The starting design is an antibody Fv modelled against a cyclic diguanosine monophosphate-binding protein from Gammaproteobacteria. It lies across the target's strands and nearby loops, with CDR-H3 of the heavy chain (HC) and the region around CDR-L2 of the light chain (LC) providing most of the contact.

Starting design: VH: QVQLVQSGAEVKKPGSSVKVSCKASGYTFTDHAMHWVRQAPGQGLEWIGVIDPEDDETAYNQKFKGRATITADKSTSTAYMELSSLRSEDTAVYYCARQIPQVTPDSQFPDVWGQGTLVTVSS VL: QIQLTQSPSSLSASVGDRVTITCSASSSIDLVYWYQQKPGKAPKAWIYKTNILLSGVPSRFSGSGSGTDYTLTISSLQPEDFATYYCQQHDGDRLTFGGGTKVEIK

Target: MSDERRRFTRVPFDAETVLQQDALDISVQLVDISLRGLLVLRPAEWERANPNEPFLAIIDLSEGNRIRMEASLVHAEEGLVGFRCDHIDLDSISHLRRLVELNLGDEASLERELGTLLEPPEEA

Co-folded model of the target and the binder:
Amino acid sequence: MSDERRRFTRVPFDAETVLQQDALDISVQLVDISLRGLLVLRPAEWERANPNEPFLAIIDLSEGNRIRMEASLVHAEEGLVGFRCDHIDLDSISHLRRLVELNLGDEASLERELGTLLEPPEEA
Amino acid sequence: QVQLVQSGAEVKKPGSSVKVSCKASGYTFTDHAMHWVRQAPGQGLEWIGVIDPEDDETAYNQKFKGRATITADKSTSTAYMELSSLRSEDTAVYYCARQIPQVTPDSQFPDVWGQGTLVTVSS
Amino acid sequence: QIQLTQSPSSLSASVGDRVTITCSASSSIDLVYWYQQKPGKAPKAWIYKTNILLSGVPSRFSGSGSGTDYTLTISSLQPEDFATYYCQQHDGDRLTFGGGTKVEIK
Repeated sequence: MSDERRRFTRVPFDAETVLQQDALDISVQLVDISLRGLLVLRPAEWERANPNEPFLAIIDLSEGNRIRMEASLVHAEEGLVGFRCDHIDLDSISHLRRLVELNLGDEASLERELGTLLEPPEEA
Repeated sequence: QVQLVQSGAEVKKPGSSVKVSCKASGYTFTDHAMHWVRQAPGQGLEWIGVIDPEDDETAYNQKFKGRATITADKSTSTAYMELSSLRSEDTAVYYCARQIPQVTPDSQFPDVWGQGTLVTVSS
Repeated sequence: QIQLTQSPSSLSASVGDRVTITCSASSSIDLVYWYQQKPGKAPKAWIYKTNILLSGVPSRFSGSGSGTDYTLTISSLQPEDFATYYCQQHDGDRLTFGGGTKVEIK
């Protein structure tokens, strides 16, 4: 099959995912993730969260790898809740990069997203 | 509450134009692209085009190029679709539909739809 | 210019029946989305990226497929499932919908 046909069926992630906010931990089903943010199924406990405050998303990947993403709500509906990535550390970017490459198959898209996320916050 | 409220039904003569409005509330208007889709009586869904309200970038179904104009007004959180040179086959319900947040670059999925606007084109 | 062909265009079924709807693409695509539409109502988002059910969608629904052939299955049809179902794909920012499959009560 040609390189143009390396597309593949997306499968829901089976990664353990927790949304944290202050003392609140909400286990969620991860639906999709990228360098721009993440989508989760709307959890039953959603009303316990404050939608106007930031979240920390923790995604446990296989082999002990973990993605930690500071995120802000951009979408909350009956079916899906979506978050924009505000900050992600370098170790998490490495794990996410591999995950995104395997699912997207498009290195050019990945490079553009990485450029946006890699600006160091402590530059000053 | 996220809502898309569209303007009311219209009856038009062939050769005229119609402009349908779609007022958004309950979310940040500029964070989501807005699609326009129509449905002729007893028929399926047909995509007309899309606008990104952040920069007013648009794309259109080639079938409607030259006749459809999609615009957005950030100050009123309202999207518009204008269709000119109307024909009887343009009789349809016209929907606005909000794009889900772009989490991955290959996702285009309208998640919230307006109630629809019936446009009837007849002599 | 990818076309999506849904089949059947309509079907009659009884409560409790297993229903399978197909969505065939004119050339290979990565994934589809599904919508449920009831008479007089706007379409409602139903299945995300081929096989992910949105919250609130009953577990009797499932989606699958790859390449040119995709399906939506209802394992045990319920009265509230009588509706028209549409598949959708996109090429960049351009959307294409299937022609729809109307599921009617027998």

All structures and outcomes here come from computer prediction, with no experimental measurement behind them. Numbering runs sequentially along each chain rather than following an antibody scheme. Binder residues are marked HC or LC, and unmarked residues belong to the target. Each mutant is compared with the parent sequence, the best design up to that point.

HC serine 107 to asparagine changes a CDR-H3 residue that only grazes Asp32. The prediction is essentially unchanged, and the parent sequence stays. Asparagine finds no lasting contact, and HC His32 loses its hydrogen bond to the Val74 backbone, apparently at little cost.

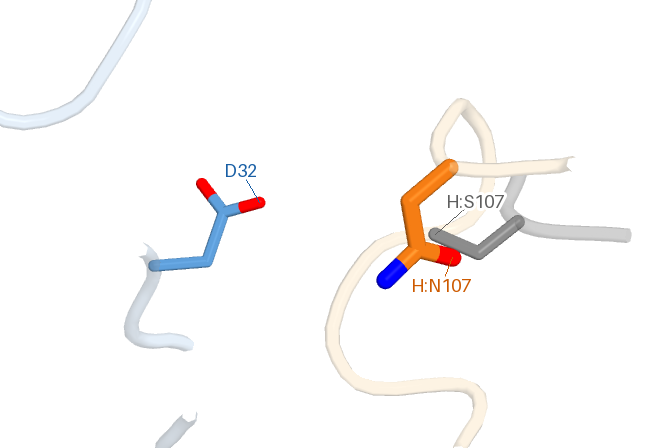
HC serine 107 to asparagine beside Asp32, with the old side chain in gray, the new one in orange and the target in blue. The close-ups each come from a single predicted structure, whose polar contacts are dashed; the text goes by what most predictions agree on, which may be fewer bonds.

HC isoleucine 100 to threonine alters a CDR-H3 side chain that rests against Leu39 and His75. This is predicted to impair binding. The mutant has no reliable placement on the target, but a likely reason is that a polar hydroxyl suits the greasy surface of Leu39 poorly.

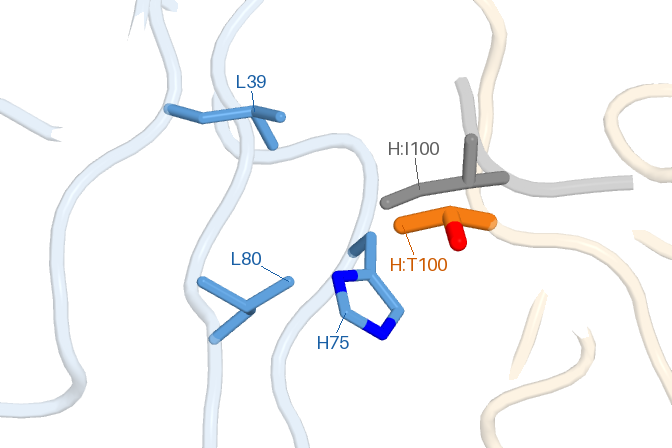
HC isoleucine 100 to threonine, with Leu39, His75 and Leu80.

The next mutant combines HC arginine 98 to tryptophan, HC valine 103 to leucine and LC serine 55 to arginine. HC Arg98 hydrogen-bonds to His75 and forms a salt bridge with Glu77, HC Val103 touches Leu39 and bonds through its backbone to Ser34, and LC Ser55 bonds to the backbones of Arg42 and Gly79. The combination comes out behind in the prediction. Its pose is uncertain; the missing charge or the added bulk could be responsible.

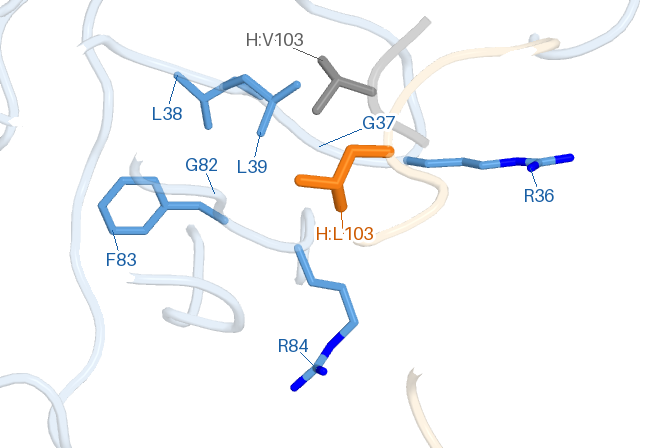
HC valine 103 to leucine, with target residues including Gly37, Leu38 and Leu39.

LC aspartate 30 to tyrosine, LC lysine 49 to arginine and LC serine 55 to lysine come together. The aspartate skims Arg7, Phe8 and Thr9, the lysine pairs with Asp32 while lying against the like-charged Arg10, and the serine holds the backbone at Arg42 and Gly79. Predicted binding suffers. No dependable pose emerges, so crowding by the larger side chains is only a guess.

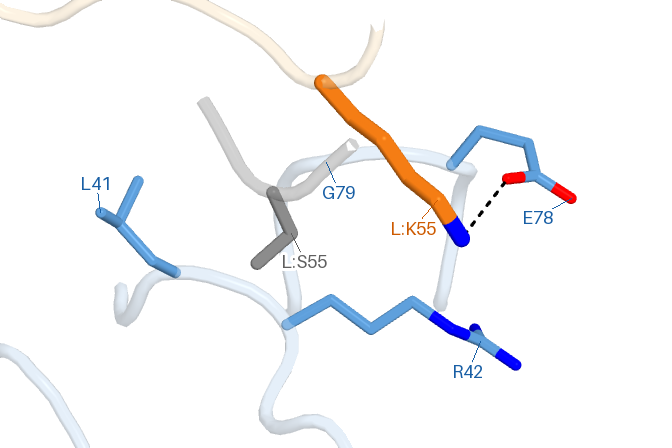
LC serine 55 to lysine, with Leu41, Arg42, Glu78 and Gly79.

Another mutant carries HC proline 101 to tryptophan, HC threonine 104 to tyrosine, LC lysine 49 to aspartate and LC serine 55 to methionine. The proline sits against Val74 and His75, the threonine against Asp32 and Ile33, and the LC residues make the bonds just described. This set falls behind in the prediction. Its placement is unresolved, though an aspartate facing Asp32 would plausibly turn attraction into repulsion.

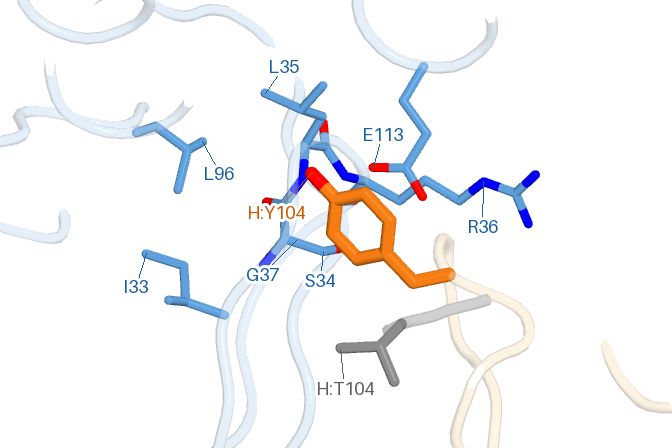
HC threonine 104 to tyrosine, laid onto the parent sequence's pose, with Ile33, Ser34, Leu35 and Arg36.

LC serine 28 to arginine changes a CDR-L1 position with no stable hold on the target. Mutant and parent sequence come out about level in the prediction, and the mutation is not kept. Arginine makes no lasting contact either, which suggests that the position lies outside the working interface.

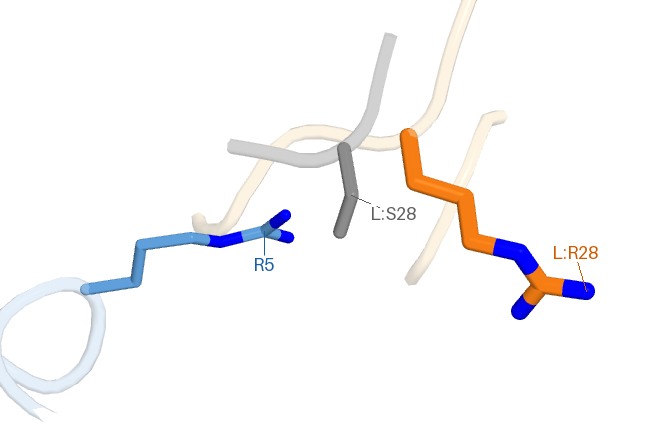
LC serine 28 to arginine, shown with Arg5.

HC glutamine 99 to alanine and HC isoleucine 100 to valine are joined by LC histidine 90 to asparagine and LC arginine 94 to threonine. Of the original residues, only the isoleucine steadily touches the target, at Leu39 and His75. Together the mutations are predicted to impair binding. There is no trustworthy pose, so contacts cannot explain the result.

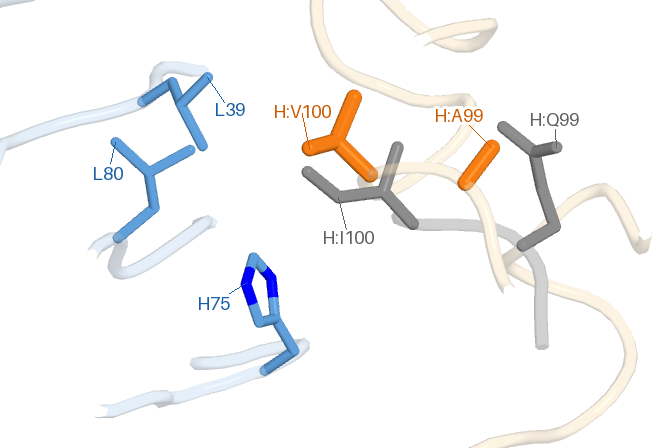
HC isoleucine 100 to valine and HC glutamine 99 to alanine, with Leu39, His75 and Leu80.

HC isoleucine 100 to valine, made alone, shortens the side chain lying on Leu39 and His75 by one carbon. It comes out ahead in the prediction, and this mutant becomes the parent sequence. Valine keeps the His75 contact while the interface adjusts: HC Val103 and LC Tyr48 settle against Asp32, LC Tyr48 leaves Leu39 and Leu80, and the charge of LC Lys49 no longer sits close to Arg10. Since the similarly sized threonine falls behind, the position seems to prefer a small nonpolar group. The preceding mutant's loss therefore probably involves its other mutations.

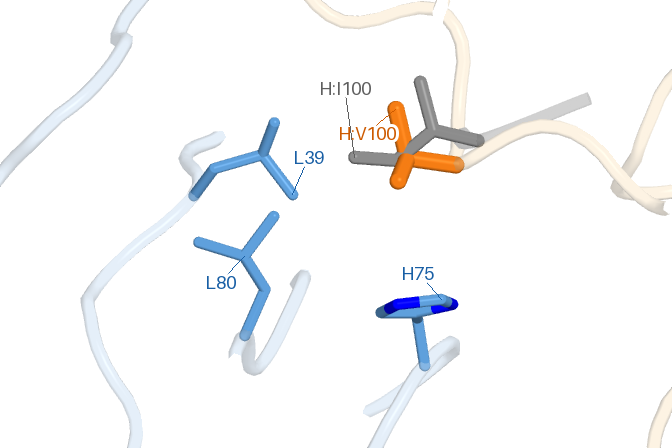
HC isoleucine 100 to valine, with Leu39, His75 and Leu80.

HC threonine 104 to serine, HC aspartate 106 to serine and LC leucine 31 to phenylalanine are tested together. In the parent sequence the threonine rests on Asp32, the aspartate brushes Phe8 and Arg10, and the leucine lies against Arg10. The prediction puts this mutant far behind. Its pose is unclear, but removing a negative charge and adding a bulky ring near Arg10 may disturb that edge of the site.

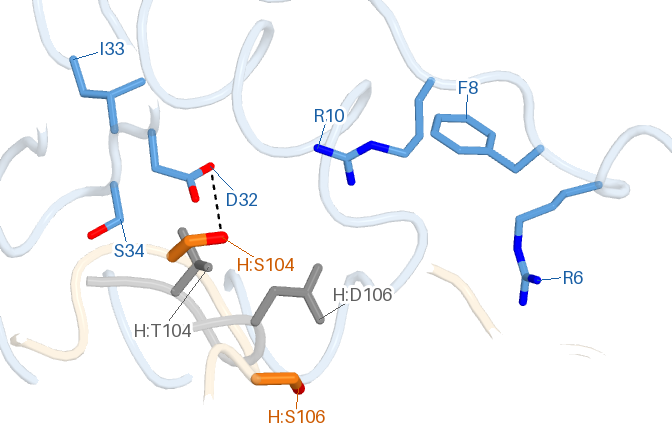
HC threonine 104 to serine and HC aspartate 106 to serine, with Phe8, Arg10, Asp32 and their neighbors.

HC glutamine 102 to tyrosine accompanies LC serine 55 to histidine and LC aspartate 93 to phenylalanine. The glutamine just reaches Arg36, the serine bonds to the Arg42 and Gly79 backbones, and the aspartate has no regular target partner. These changes are predicted to impair binding severely. Tyrosine lies against Arg36 and histidine against Arg42, while phenylalanine stays free of the target. The hydrogen bonds at LC position 55 disappear, a plausible cause that this mutant does not isolate.

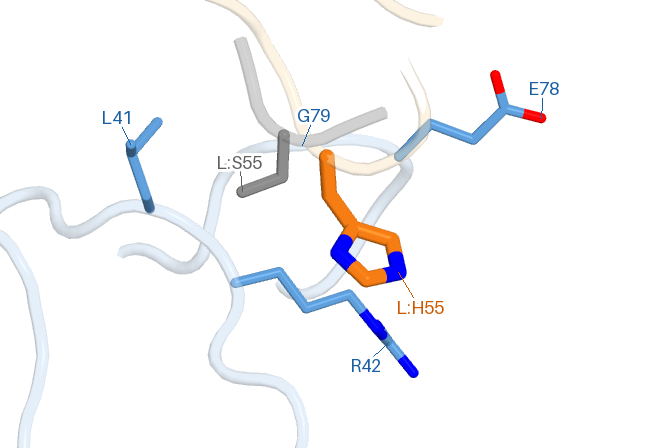
LC serine 55 to histidine, with Leu41, Arg42, Glu78 and Gly79.

HC threonine 104 to serine is next combined with HC phenylalanine 109 to leucine, LC leucine 53 to valine and LC arginine 94 to leucine. The threonine touches Asp32 and the phenylalanine Leu80; LC Leu53 grazes Leu41, and the arginine has no steady contact. This mutant comes out far ahead in the prediction, and all its mutations enter the parent sequence. HC Ser104 and HC Ser107 now hydrogen-bond to Asp32, and LC Lys49 bonds to the Val31 backbone. The other new side chains touch the target lightly or not at all. A fuller polar network around Asp32 may explain the gain, but HC Ser104 also appears in a mutant that falls far behind and cannot take the credit alone.

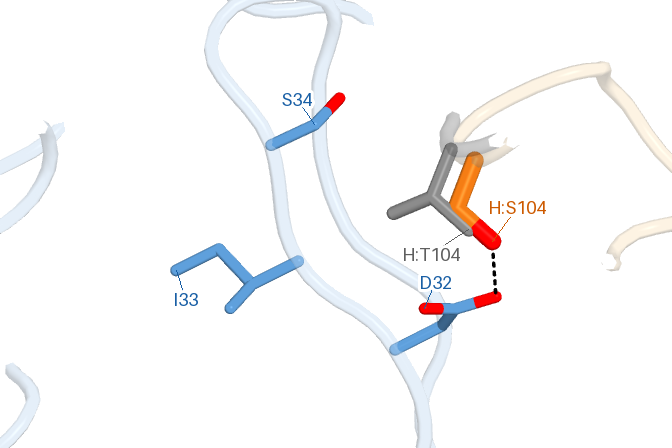
HC threonine 104 to serine, with Asp32, Ile33 and Ser34.

HC aspartate 111 to leucine replaces a CDR-H3 residue that hydrogen-bonds to His75. The mutant trails the parent sequence in the prediction. Leucine leans on Glu78 and Leu80 but cannot make that bond. HC Arg98 and HC Val100 also lose interactions with His75, and HC His32 loses its bond to Val74, so a polar residue here probably helps organize the patch.

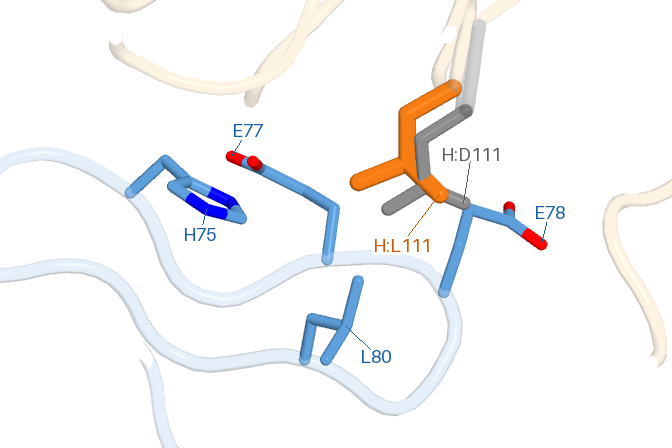
HC aspartate 111 to leucine, with His75, Glu77, Glu78 and Leu80.

HC proline 105 to aspartate changes a CDR-H3 residue in glancing contact with Asn103. Predicted binding holds about steady, and the proline is retained. The aspartate lands near the target's like-charged Asp106, while HC Val100 picks up contact with Leu39. These effects may cancel, or both may be minor.

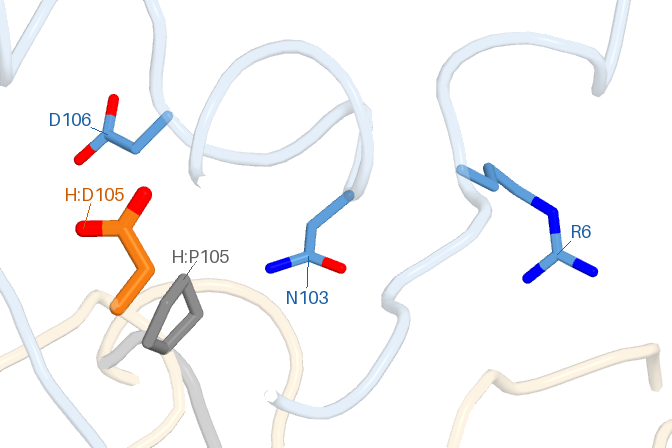
HC proline 105 to aspartate, with the target's Arg6, Asn103 and Asp106.

HC aspartate 31 to threonine, HC aspartate 111 to asparagine and LC isoleucine 52 to tyrosine make up the next mutant. Beforehand, HC Asp31 forms a salt bridge with Arg84, HC Asp111 bonds to His75, and LC Ile52 rests on Val31 and Leu41. The set is predicted to improve binding and is carried into the parent sequence. Threonine gives up the salt bridge, but asparagine keeps the His75 bond and fits against His75 and Glu78. Tyrosine spreads over Pro12, Gln29 and Val31 and hydrogen-bonds to the Phe13 backbone. Either gain could account for the result, and HC position 111 seems to need hydrogen bonding more than charge.

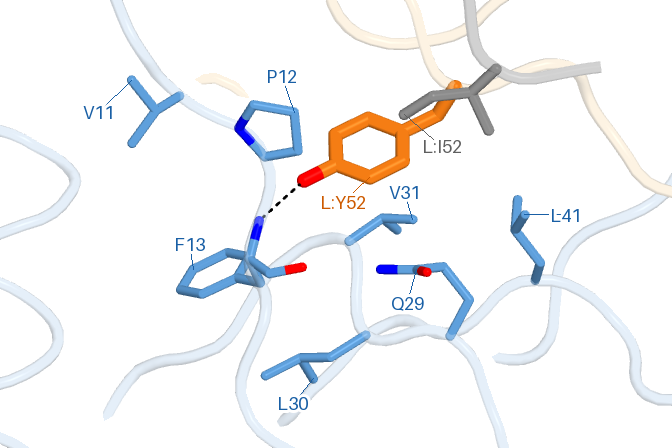
LC isoleucine 52 to tyrosine, with Pro12, Phe13, Gln29, Val31 and their neighbors.

HC proline 105 to asparagine is made with LC tyrosine 48 to tryptophan, LC tyrosine 52 to phenylalanine and LC serine 55 to glycine. The proline now skims Ser109 and Glu113. Both tyrosines touch Val31, with LC Tyr48 bonding to Asp32 and LC Tyr52 to Phe13, and the serine holds Arg42 and Gly79. In the prediction, the mutant drops far behind. Asparagine meets Phe8 and the new rings still cover Val31, but the hydrogen bonds from these LC positions are gone. Each LC mutation removes a hydroxyl, suggesting that packing alone is a poor substitute.

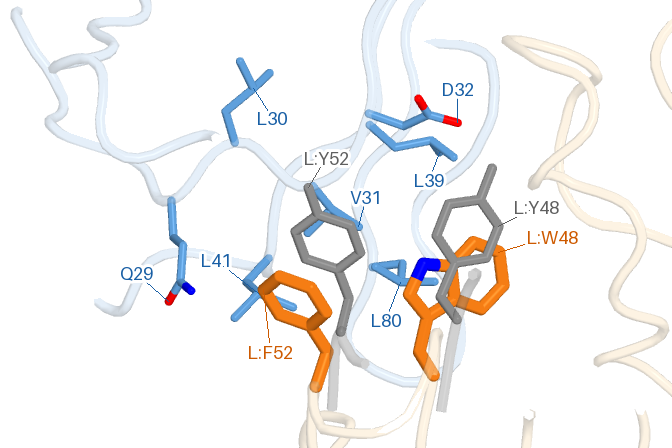
LC tyrosine 52 to phenylalanine and LC tyrosine 48 to tryptophan, with Gln29, Val31, Asp32, Leu39 and Leu80.

LC tyrosine 48 to histidine, LC tyrosine 52 to isoleucine and LC serine 55 to glutamine change the same partners of Asp32, Phe13, Arg42 and Gly79. They are predicted to impair binding greatly. The pose shifts, leaving histidine on Val31, isoleucine on Val31 and Leu41, and glutamine on Arg42 and Gly79. None keeps its predecessor's hydrogen bonding, again a likely cause, though the individual effects cannot be separated.

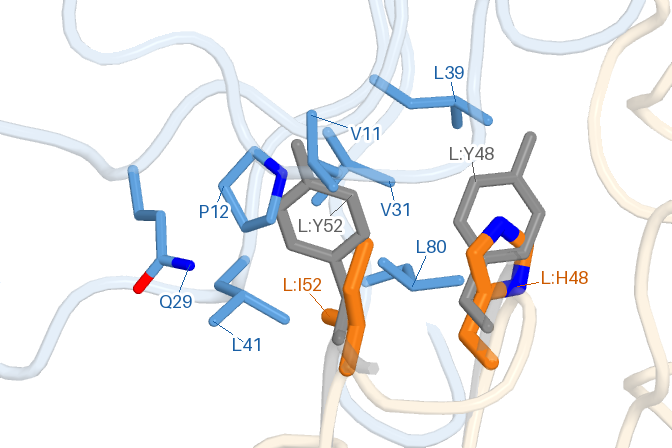
LC tyrosine 52 to isoleucine and LC tyrosine 48 to histidine, with Pro12, Gln29, Val31 and Leu41.

The best design overall carries HC Thr31, HC Val100, HC Ser104, HC Leu109, HC Asn111, LC Tyr52, LC Val53 and LC Leu94. It comes out far ahead of the starting design in the prediction, and its interface is modelled with confidence.

Final design: VH: QVQLVQSGAEVKKPGSSVKVSCKASGYTFTTHAMHWVRQAPGQGLEWIGVIDPEDDETAYNQKFKGRATITADKSTSTAYMELSSLRSEDTAVYYCARQVPQVSPDSQLPNVWGQGTLVTVSS VL: QIQLTQSPSSLSASVGDRVTITCSASSSIDLVYWYQQKPGKAPKAWIYKTNYVLSGVPSRFSGSGSGTDYTLTISSLQPEDFATYYCQQHDGDLLTFGGGTKVEIK

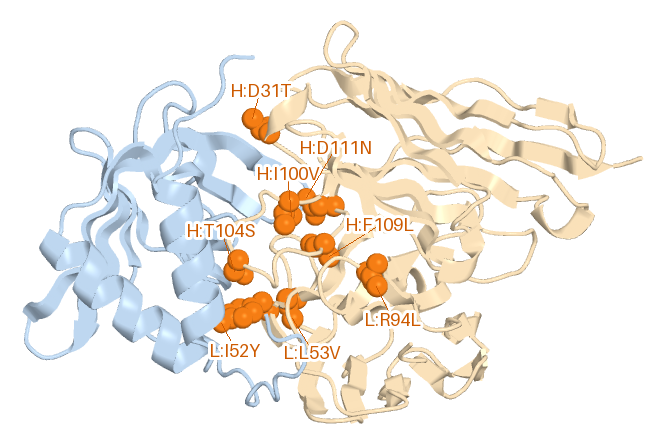
The whole final complex, with the target in pale blue, the binder in pale orange and side chains that differ from the start as orange spheres.

For this target, the predictions favor a binder that surrounds Asp32 with hydroxyls and a positive charge, here from HC Ser104, HC Ser107, LC Tyr48 and LC Lys49. At His75 and Glu77 they favor polar partners, with HC His32 and HC Asn111 bonding to the histidine and HC Arg98 engaging both. Between these patches, compact nonpolar residues at HC positions 100, 101 and 103 cover Leu39, Val74 and His75. Toward the edges, the favored design reaches the target backbone through LC Tyr52 and LC Ser55, and meets Arg10 with HC Asp106 and LC Asp30.

The clearest things to avoid are a polar side chain at HC position 100 and a purely hydrophobic one at HC position 111. Every mutant that replaces LC Tyr48, LC Lys49, LC Tyr52 or LC Ser55 also comes out behind, although always with several mutations at once. The predictions therefore favor keeping their hydrogen bonds and charge pairing over trading them for extra packing.